# Nanobody swaps against an NTF2-like domain

A phenylalanine on one of the target's strands, met by aromatic rings from the starting nanobody, is the landmark of this site. The target is an NTF2-like N-terminal transpeptidase domain-containing protein from Flavobacteriaceae, and the sequence may be one domain of it. All structures and binding outcomes here are a model's computed estimates, and none is measured.

Target: MKDKAKAIIEHFLNTWKSNNFTGMYELTQQTWKSKHSKKQFKKLLTIKGSNPSRLKSFKVTEIKEFMPTVYDADIVLMIGGNRKKVTARLVCETEPYKPSVDGEFGVNPISLIKNLY

Starting nanobody: QVQLVESGGGLVQAGGSLRLSCAASGRTLDDFAVGWFRQAPGKEREFVAAIIVPSGITYYADSVKGRFTISRDNAKNTVYLQMNSLKPEDTAVYYCAASDLRDEERAPGDFGYWGQGTQVTVSS

Numbering is sequential along each chain, not by an antibody scheme. Residues are the nanobody's unless marked as the target's. Each variant is made from the parent, the best design so far.

## 1. Y59Q, L101F, P108W

Tyr59 in CDR2 touches target Pro68, Thr69 and Val101. In CDR3, Leu101 meets target Pro99, and Pro108 meets target Gln29 and Thr31. The variant's predicted grip is tighter, and it becomes the parent.

The pose shifts. Trp108 lies against target Gln29, Met67, Val70, Val91 and Pro99, Gln59 hydrogen-bonds to the side chain and backbone of target Thr69, and Phe101 meets target Tyr97. Covering a largely nonpolar patch may outweigh Asp110's lost salt bridge to target Arg89, though no swap is isolated.

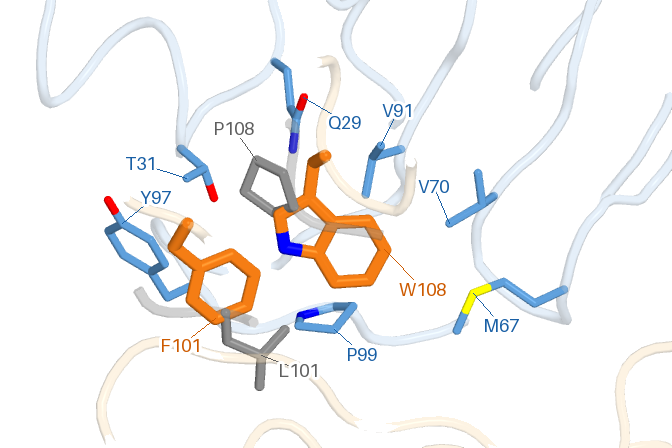
P108W and L101F, with old side chains gray, new ones orange, and target residues including Met67, Val91 and Tyr97 blue. The close-ups each come from a single predicted structure, whose polar contacts are dashed; some don't hold up in repeat predictions, and the text doesn't count them.

## 2. E105D, D110S, F111M

In CDR3, Glu105 grazes target Ile110 and Lys114, Asp110 grazes target Arg89, and Phe111 rests on target Phe66. Relative to the parent, these swaps weaken the modelled association. Met111 finds no stable partner and Trp108 leaves target Val70. Losing the aromatic pairing is a plausible cause.

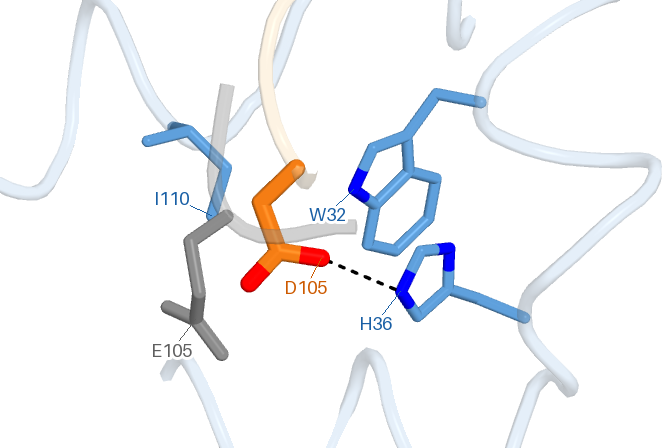
E105D near target Trp32, His36 and Ile110, with the parent overlaid on the new pose.

## 3. F101T, R106Y, F111L

Phe101 and Phe111 rest on target Tyr97 and Phe66 respectively, while Arg106 in CDR3 brushes target Ile110. Predicted recognition is poorer than in the parent. Tyr106 reaches target Thr31 and Leu111 keeps target Phe66, but Thr101 hardly meets target Tyr97. Trp108 also loses target Gln29 and Val70, suggesting a less snug loop.

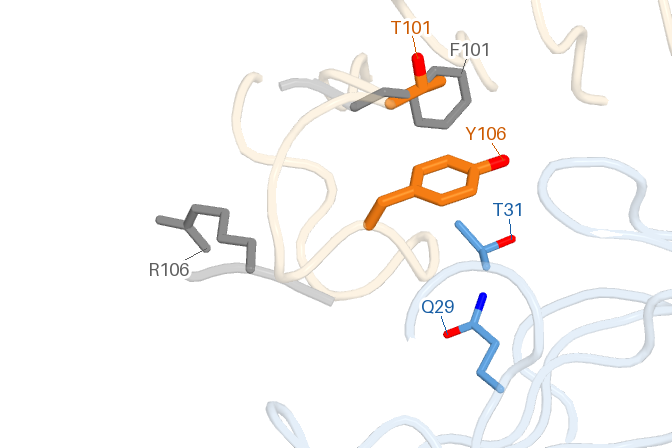
R106Y and F101T with target Gln29 and Thr31, the parent overlaid on the new pose.

## 4. S99Y

Ser99 in CDR3 has no lasting target contact. When S99Y is introduced, the computed complex is weaker. Tyrosine finds no partner either, while Ile57 loses target Lys98 and Gln59 its bond to the backbone of target Thr69. The added bulk may disturb CDR2 indirectly.

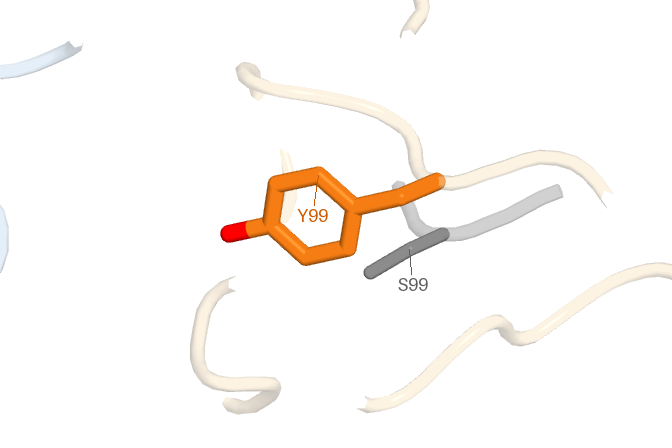
S99Y, with no target residue close enough to draw.

## 5. F101I, R102P, F111L

Phe101 and Phe111 contact target Tyr97 and Phe66, while Arg102 in CDR3 has no regular partner. The variant's expected grip is far looser. The model cannot place it reliably, so its contacts offer no explanation. Proline may distort a loop that also loses its phenylalanines.

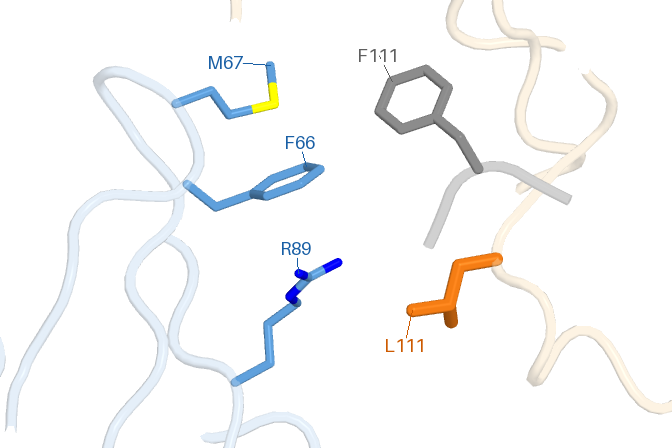
F111L laid onto the parent's pose, beside target Phe66, Met67 and Arg89.

## 6. A50E, F101V, A107Q

Ala50 in CDR2 skims target Met67, Phe101 meets target Tyr97, and Ala107 in CDR3 sits against target Asn108 and Ser111. These swaps greatly weaken the predicted association. No dependable pose emerges, so crowding by the longer polar side chains is only a possibility.

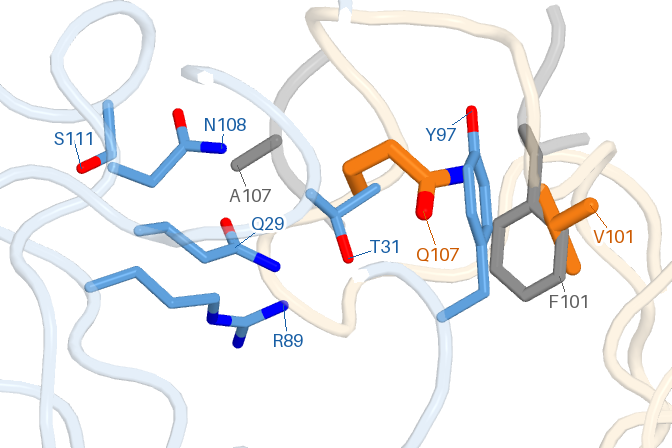
A107Q and F101V laid onto the parent's pose, near target Tyr97, Asn108 and Ser111.

## 7. I57F, E105F, A107L

Ile57 in CDR2 leans on target Lys98, Glu105 brushes target Ile110 and Lys114, and Ala107 meets target Asn108 and Ser111. Modelled recognition is poorer than the parent's. Phe57 only grazes the target, Phe105 meets target Ile110, and Leu107 moves to target Tyr97. These contacts may not repay Trp108's loss of target Val70 and Pro99.

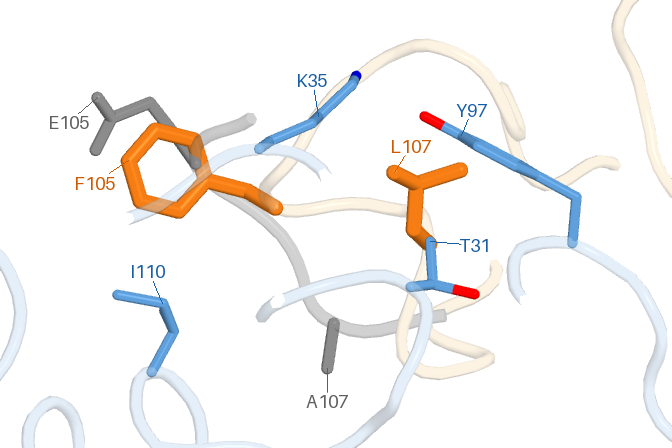
A107L and E105F near target Tyr97 and Ile110, with the parent overlaid on the new pose.

## 8. S55G, I57R, F111M

Ser55 in CDR2 skims target Tyr97, Ile57 contacts target Lys98, and Phe111 contacts target Phe66. With these swaps, the predicted complex is much weaker. Met111 keeps target Phe66, but the pose shifts, Gly55 lacks a partner, and Arg57 only brushes target Pro99 and Ser100. Gln59's lost bond to the backbone of target Thr69 may contribute.

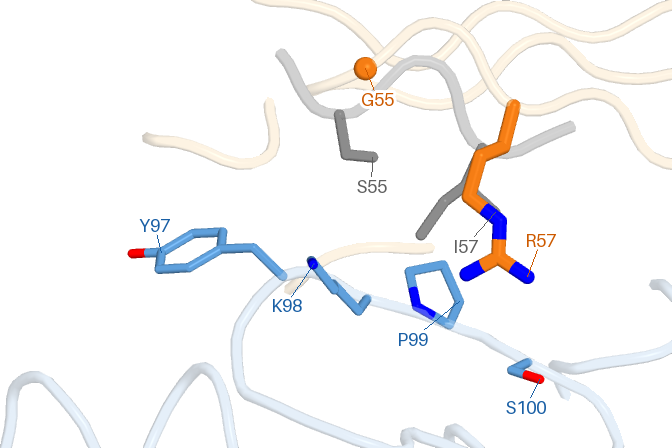
I57R and S55G beside target Tyr97, Lys98, Pro99 and Ser100.

## 9. Q59Y, E105D, W108F

Gln59 hydrogen-bonds to target Thr69, Glu105 grazes target Ile110 and Lys114, and Trp108 covers the nonpolar patch. The computed grip is looser than before. Tyr59 bonds to the backbone of target Pro99 instead, and Phe108 keeps target Val91 and Pro99 but loses target Met67 and Val70. The smaller ring probably covers too little, although the other swaps may share the cost.

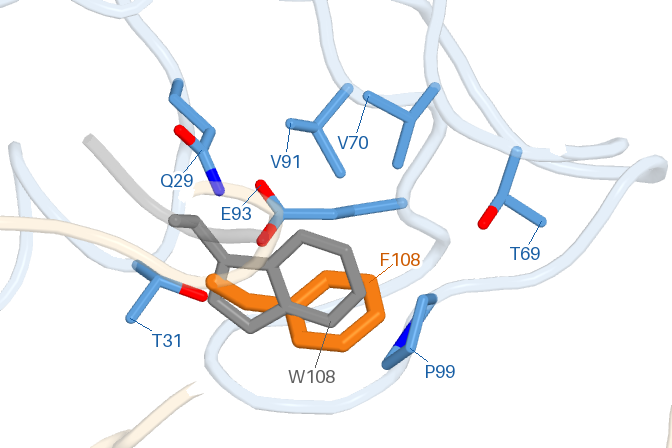
W108F among target residues including Gln29, Val70, Val91 and Pro99.

## 10. A33L, I57T, F101L

Ala33 in CDR1 has no stable target contact, while Ile57 and Phe101 lie on target Lys98 and Tyr97. These swaps strengthen the predicted association and are carried forward.

None of the new side chains does more than graze the target. However, Glu104 in CDR3 gains a salt bridge to target Lys35 and Gln59 reaches target Met67, while Ala107 leaves target Asn108. The benefit seems indirect and cannot be assigned to one swap.

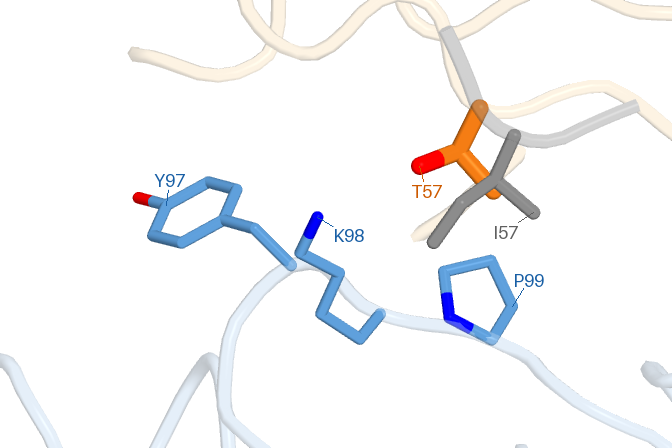
I57T beside target Tyr97, Lys98 and Pro99.

## 11. I52L, E105I, R106F

Ile52 in CDR2 rests on target Pro99, while Glu105 and Arg106 both skim target Ile110. Recognition is predicted to be far poorer than in the parent. Leu52 keeps its partner, but Ile105 and Phe106 gain no packing, and Glu104's salt bridge disappears. Replacing these charged residues may unsettle the loop.

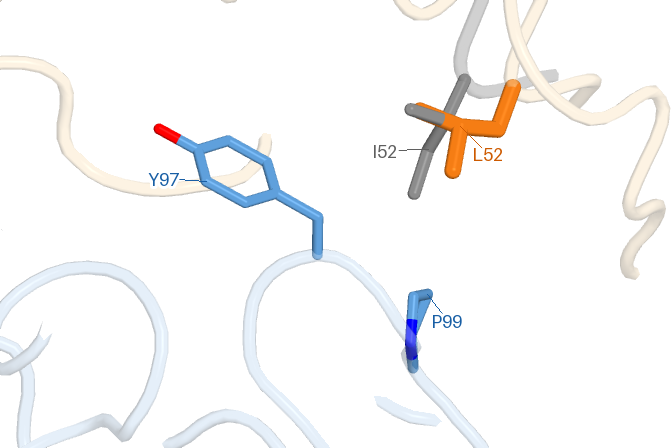
I52L beside target Tyr97 and Pro99.

## 12. A107Y

Ala107 sits against target Ser111. When A107Y is introduced, the modelled complex is weaker. Tyr107 spreads over target Arg89, Ile110, Ser111 and Lys114, yet Glu104 loses its bridge to target Lys35. The broader contact apparently fails to compensate for disruption nearby.

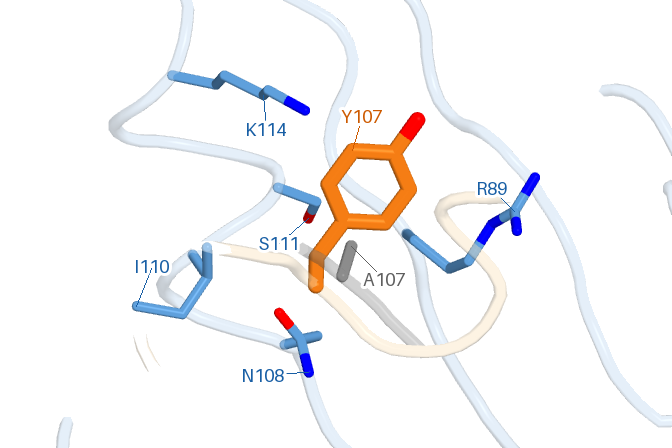
A107Y with target Arg89, Asn108, Ile110, Ser111 and Lys114.

## 13. P54S

Pro54 in CDR2 makes no lasting contact with the target. The variant's predicted grip is tighter, and it becomes the parent. Ser54 has no partner either, so contacts do not explain the gain. Lifting proline's backbone constraint may let CDR2 settle more comfortably.

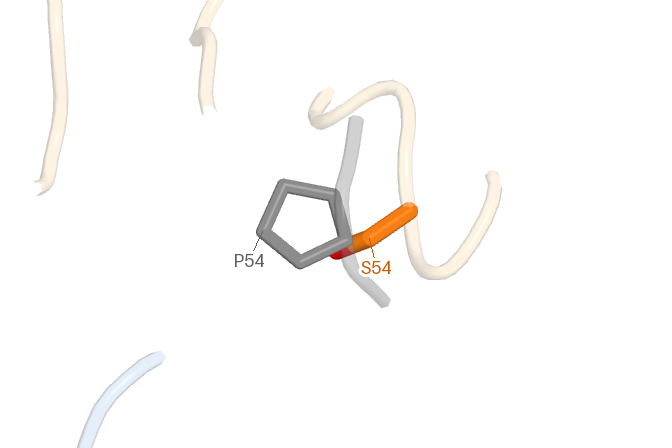
P54S, with no target residue within drawing range.

## 14. L101R, E105Q, F111Y

Leu101 brushes target Lys35 and Tyr97, Glu105 brushes target Ile110 and Lys114, and Phe111 lies on target Phe66 and Met67. The swaps sharply weaken the computed association, and no trustworthy pose results. A positive charge near target Lys35 or a hydroxyl in a nonpolar contact could be responsible.

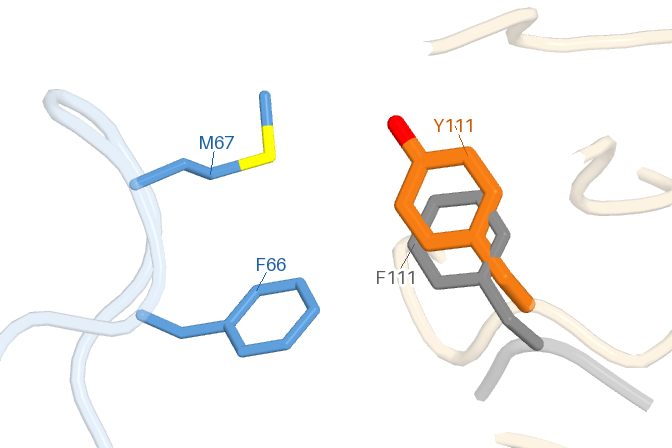
F111Y beside target Phe66 and Met67.

## 15. I52Q, E104V, D110Q

Ile52 contacts target Pro99, Glu104 pairs with target Lys35 and hydrogen-bonds to target His36, and Asp110 skims target Arg89 and Lys114. Expected recognition is far poorer than the parent's. Gln52 trades its packing for a bond to the backbone of target Tyr97. Val104 touches target Lys35 and Tyr97 but cannot replace glutamate's polar bonds, a likely part of the loss.

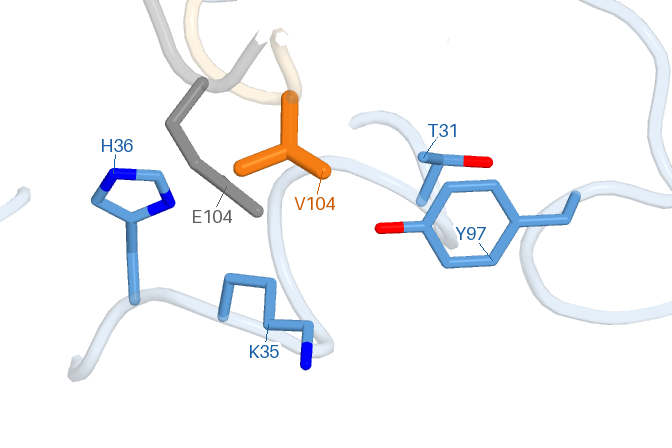
E104V near target Lys35, His36 and Tyr97, with the parent overlaid on the new pose.

## 16. E105M

Glu105 only just reaches target Ile110 and Lys114. With E105M, the predicted complex is weaker. Met105 still grazes target Ile110, so contacts explain little. Glutamate may offer a loose attraction to target Lys114 or simply suit solvent better.

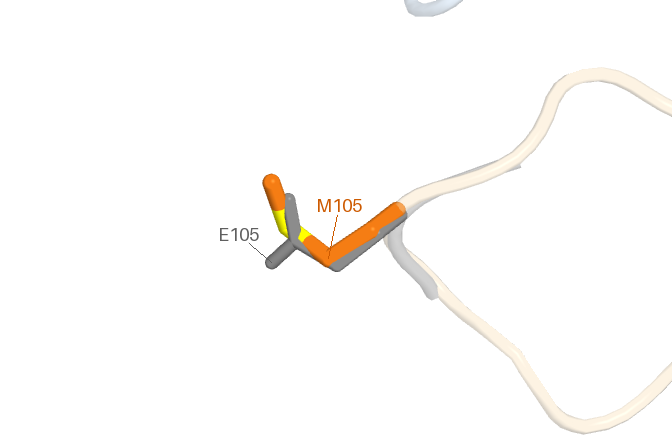
E105M, with no target residue near enough to show.

## 17. G109Y

Gly109 in CDR3 hydrogen-bonds through its backbone to target Arg89. The variant's modelled grip is far looser. Tyr109 keeps that bond and reaches target Val70, Val91 and Pro99, but Gln59 loses target Met67 and Glu104 loses its bonds to target Lys35 and His36. A ring here probably crowds the area Trp108 already occupies.

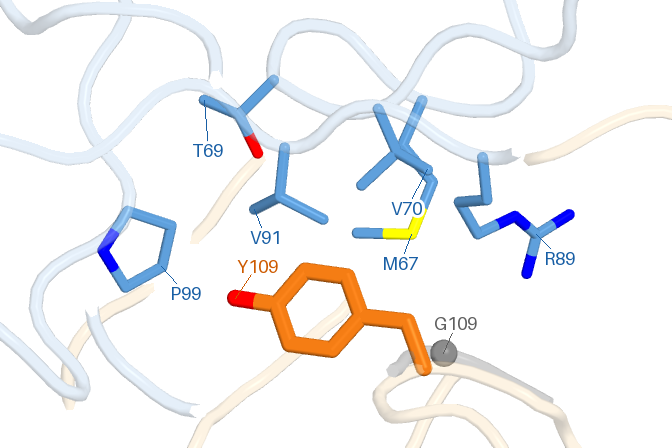
G109Y among target residues including Val70, Arg89, Val91 and Pro99.

## 18. Q59F, L101M, E104S

Gln59 bonds to target Thr69, Leu101 skims target Lys35 and Tyr97, and Glu104 bonds to target Lys35 and His36. These swaps greatly weaken the predicted association. Phe59 rests on target Met67 and Pro68, and Ser104 on target Lys35, without the former polar bonds. That loss probably matters, as may reduced packing by Ile52, Ala107 and Trp108.

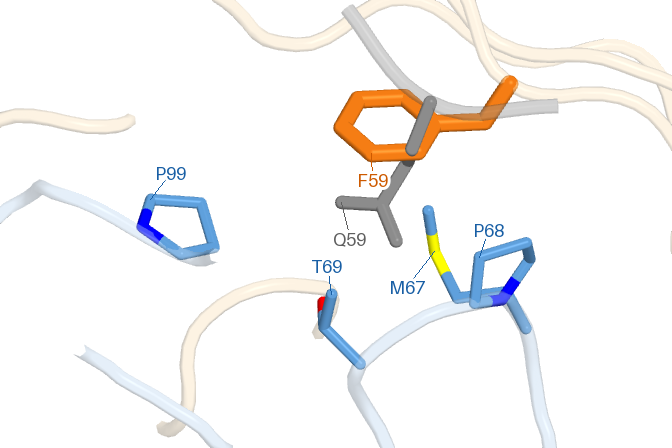
Q59F beside target Met67, Pro68, Thr69 and Pro99.

## What the predictions favor

The best design is variant 13, predicted to bind far better than the start, with a confidently modelled interface. It carries A33L, P54S, I57T, Y59Q and P108W, with position 101 back at leucine.

Final nanobody: QVQLVESGGGLVQAGGSLRLSCAASGRTLDDFLVGWFRQAPGKEREFVAAIIVSSGTTQYADSVKGRFTISRDNAKNTVYLQMNSLKPEDTAVYYCAASDLRDEERAWGDFGYWGQGTQVTVSS

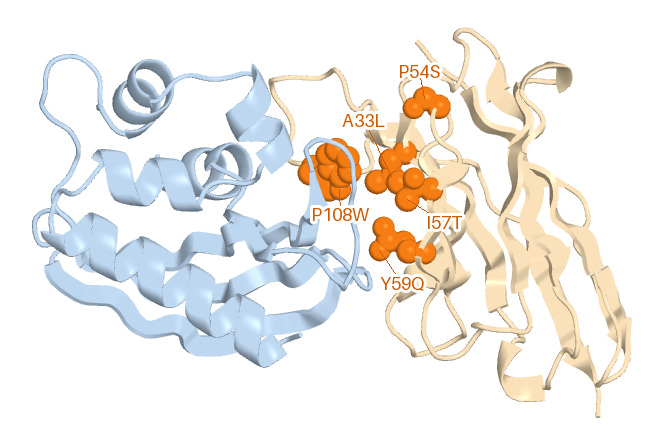
The final complex, with the target pale blue, the nanobody pale orange, and side chains that differ from the start as orange spheres.

The predictions favor an aromatic core. Framework Phe37 and Phe47, together with Phe111, cover target Phe66, Met67 and Pro68. Trp108 spans target Gln29, Thr31, Val91, Tyr97 and Pro99, and nonpolar Ile52 shares that proline. Around the core, they favor glutamine at 59 to hydrogen-bond with target Thr69, and glutamate at 104 for target Lys35 and His36. The evidence for these positions comes from contacts and combined swaps.

Single swaps favor keeping Ser99, Ala107 and Gly109 small, retaining Glu105, and using serine over proline at 54. The main thing to avoid is bulk that adds local contact while displacing Gln59, Glu104 or Trp108, a pattern that repeatedly accompanies weaker predicted binding.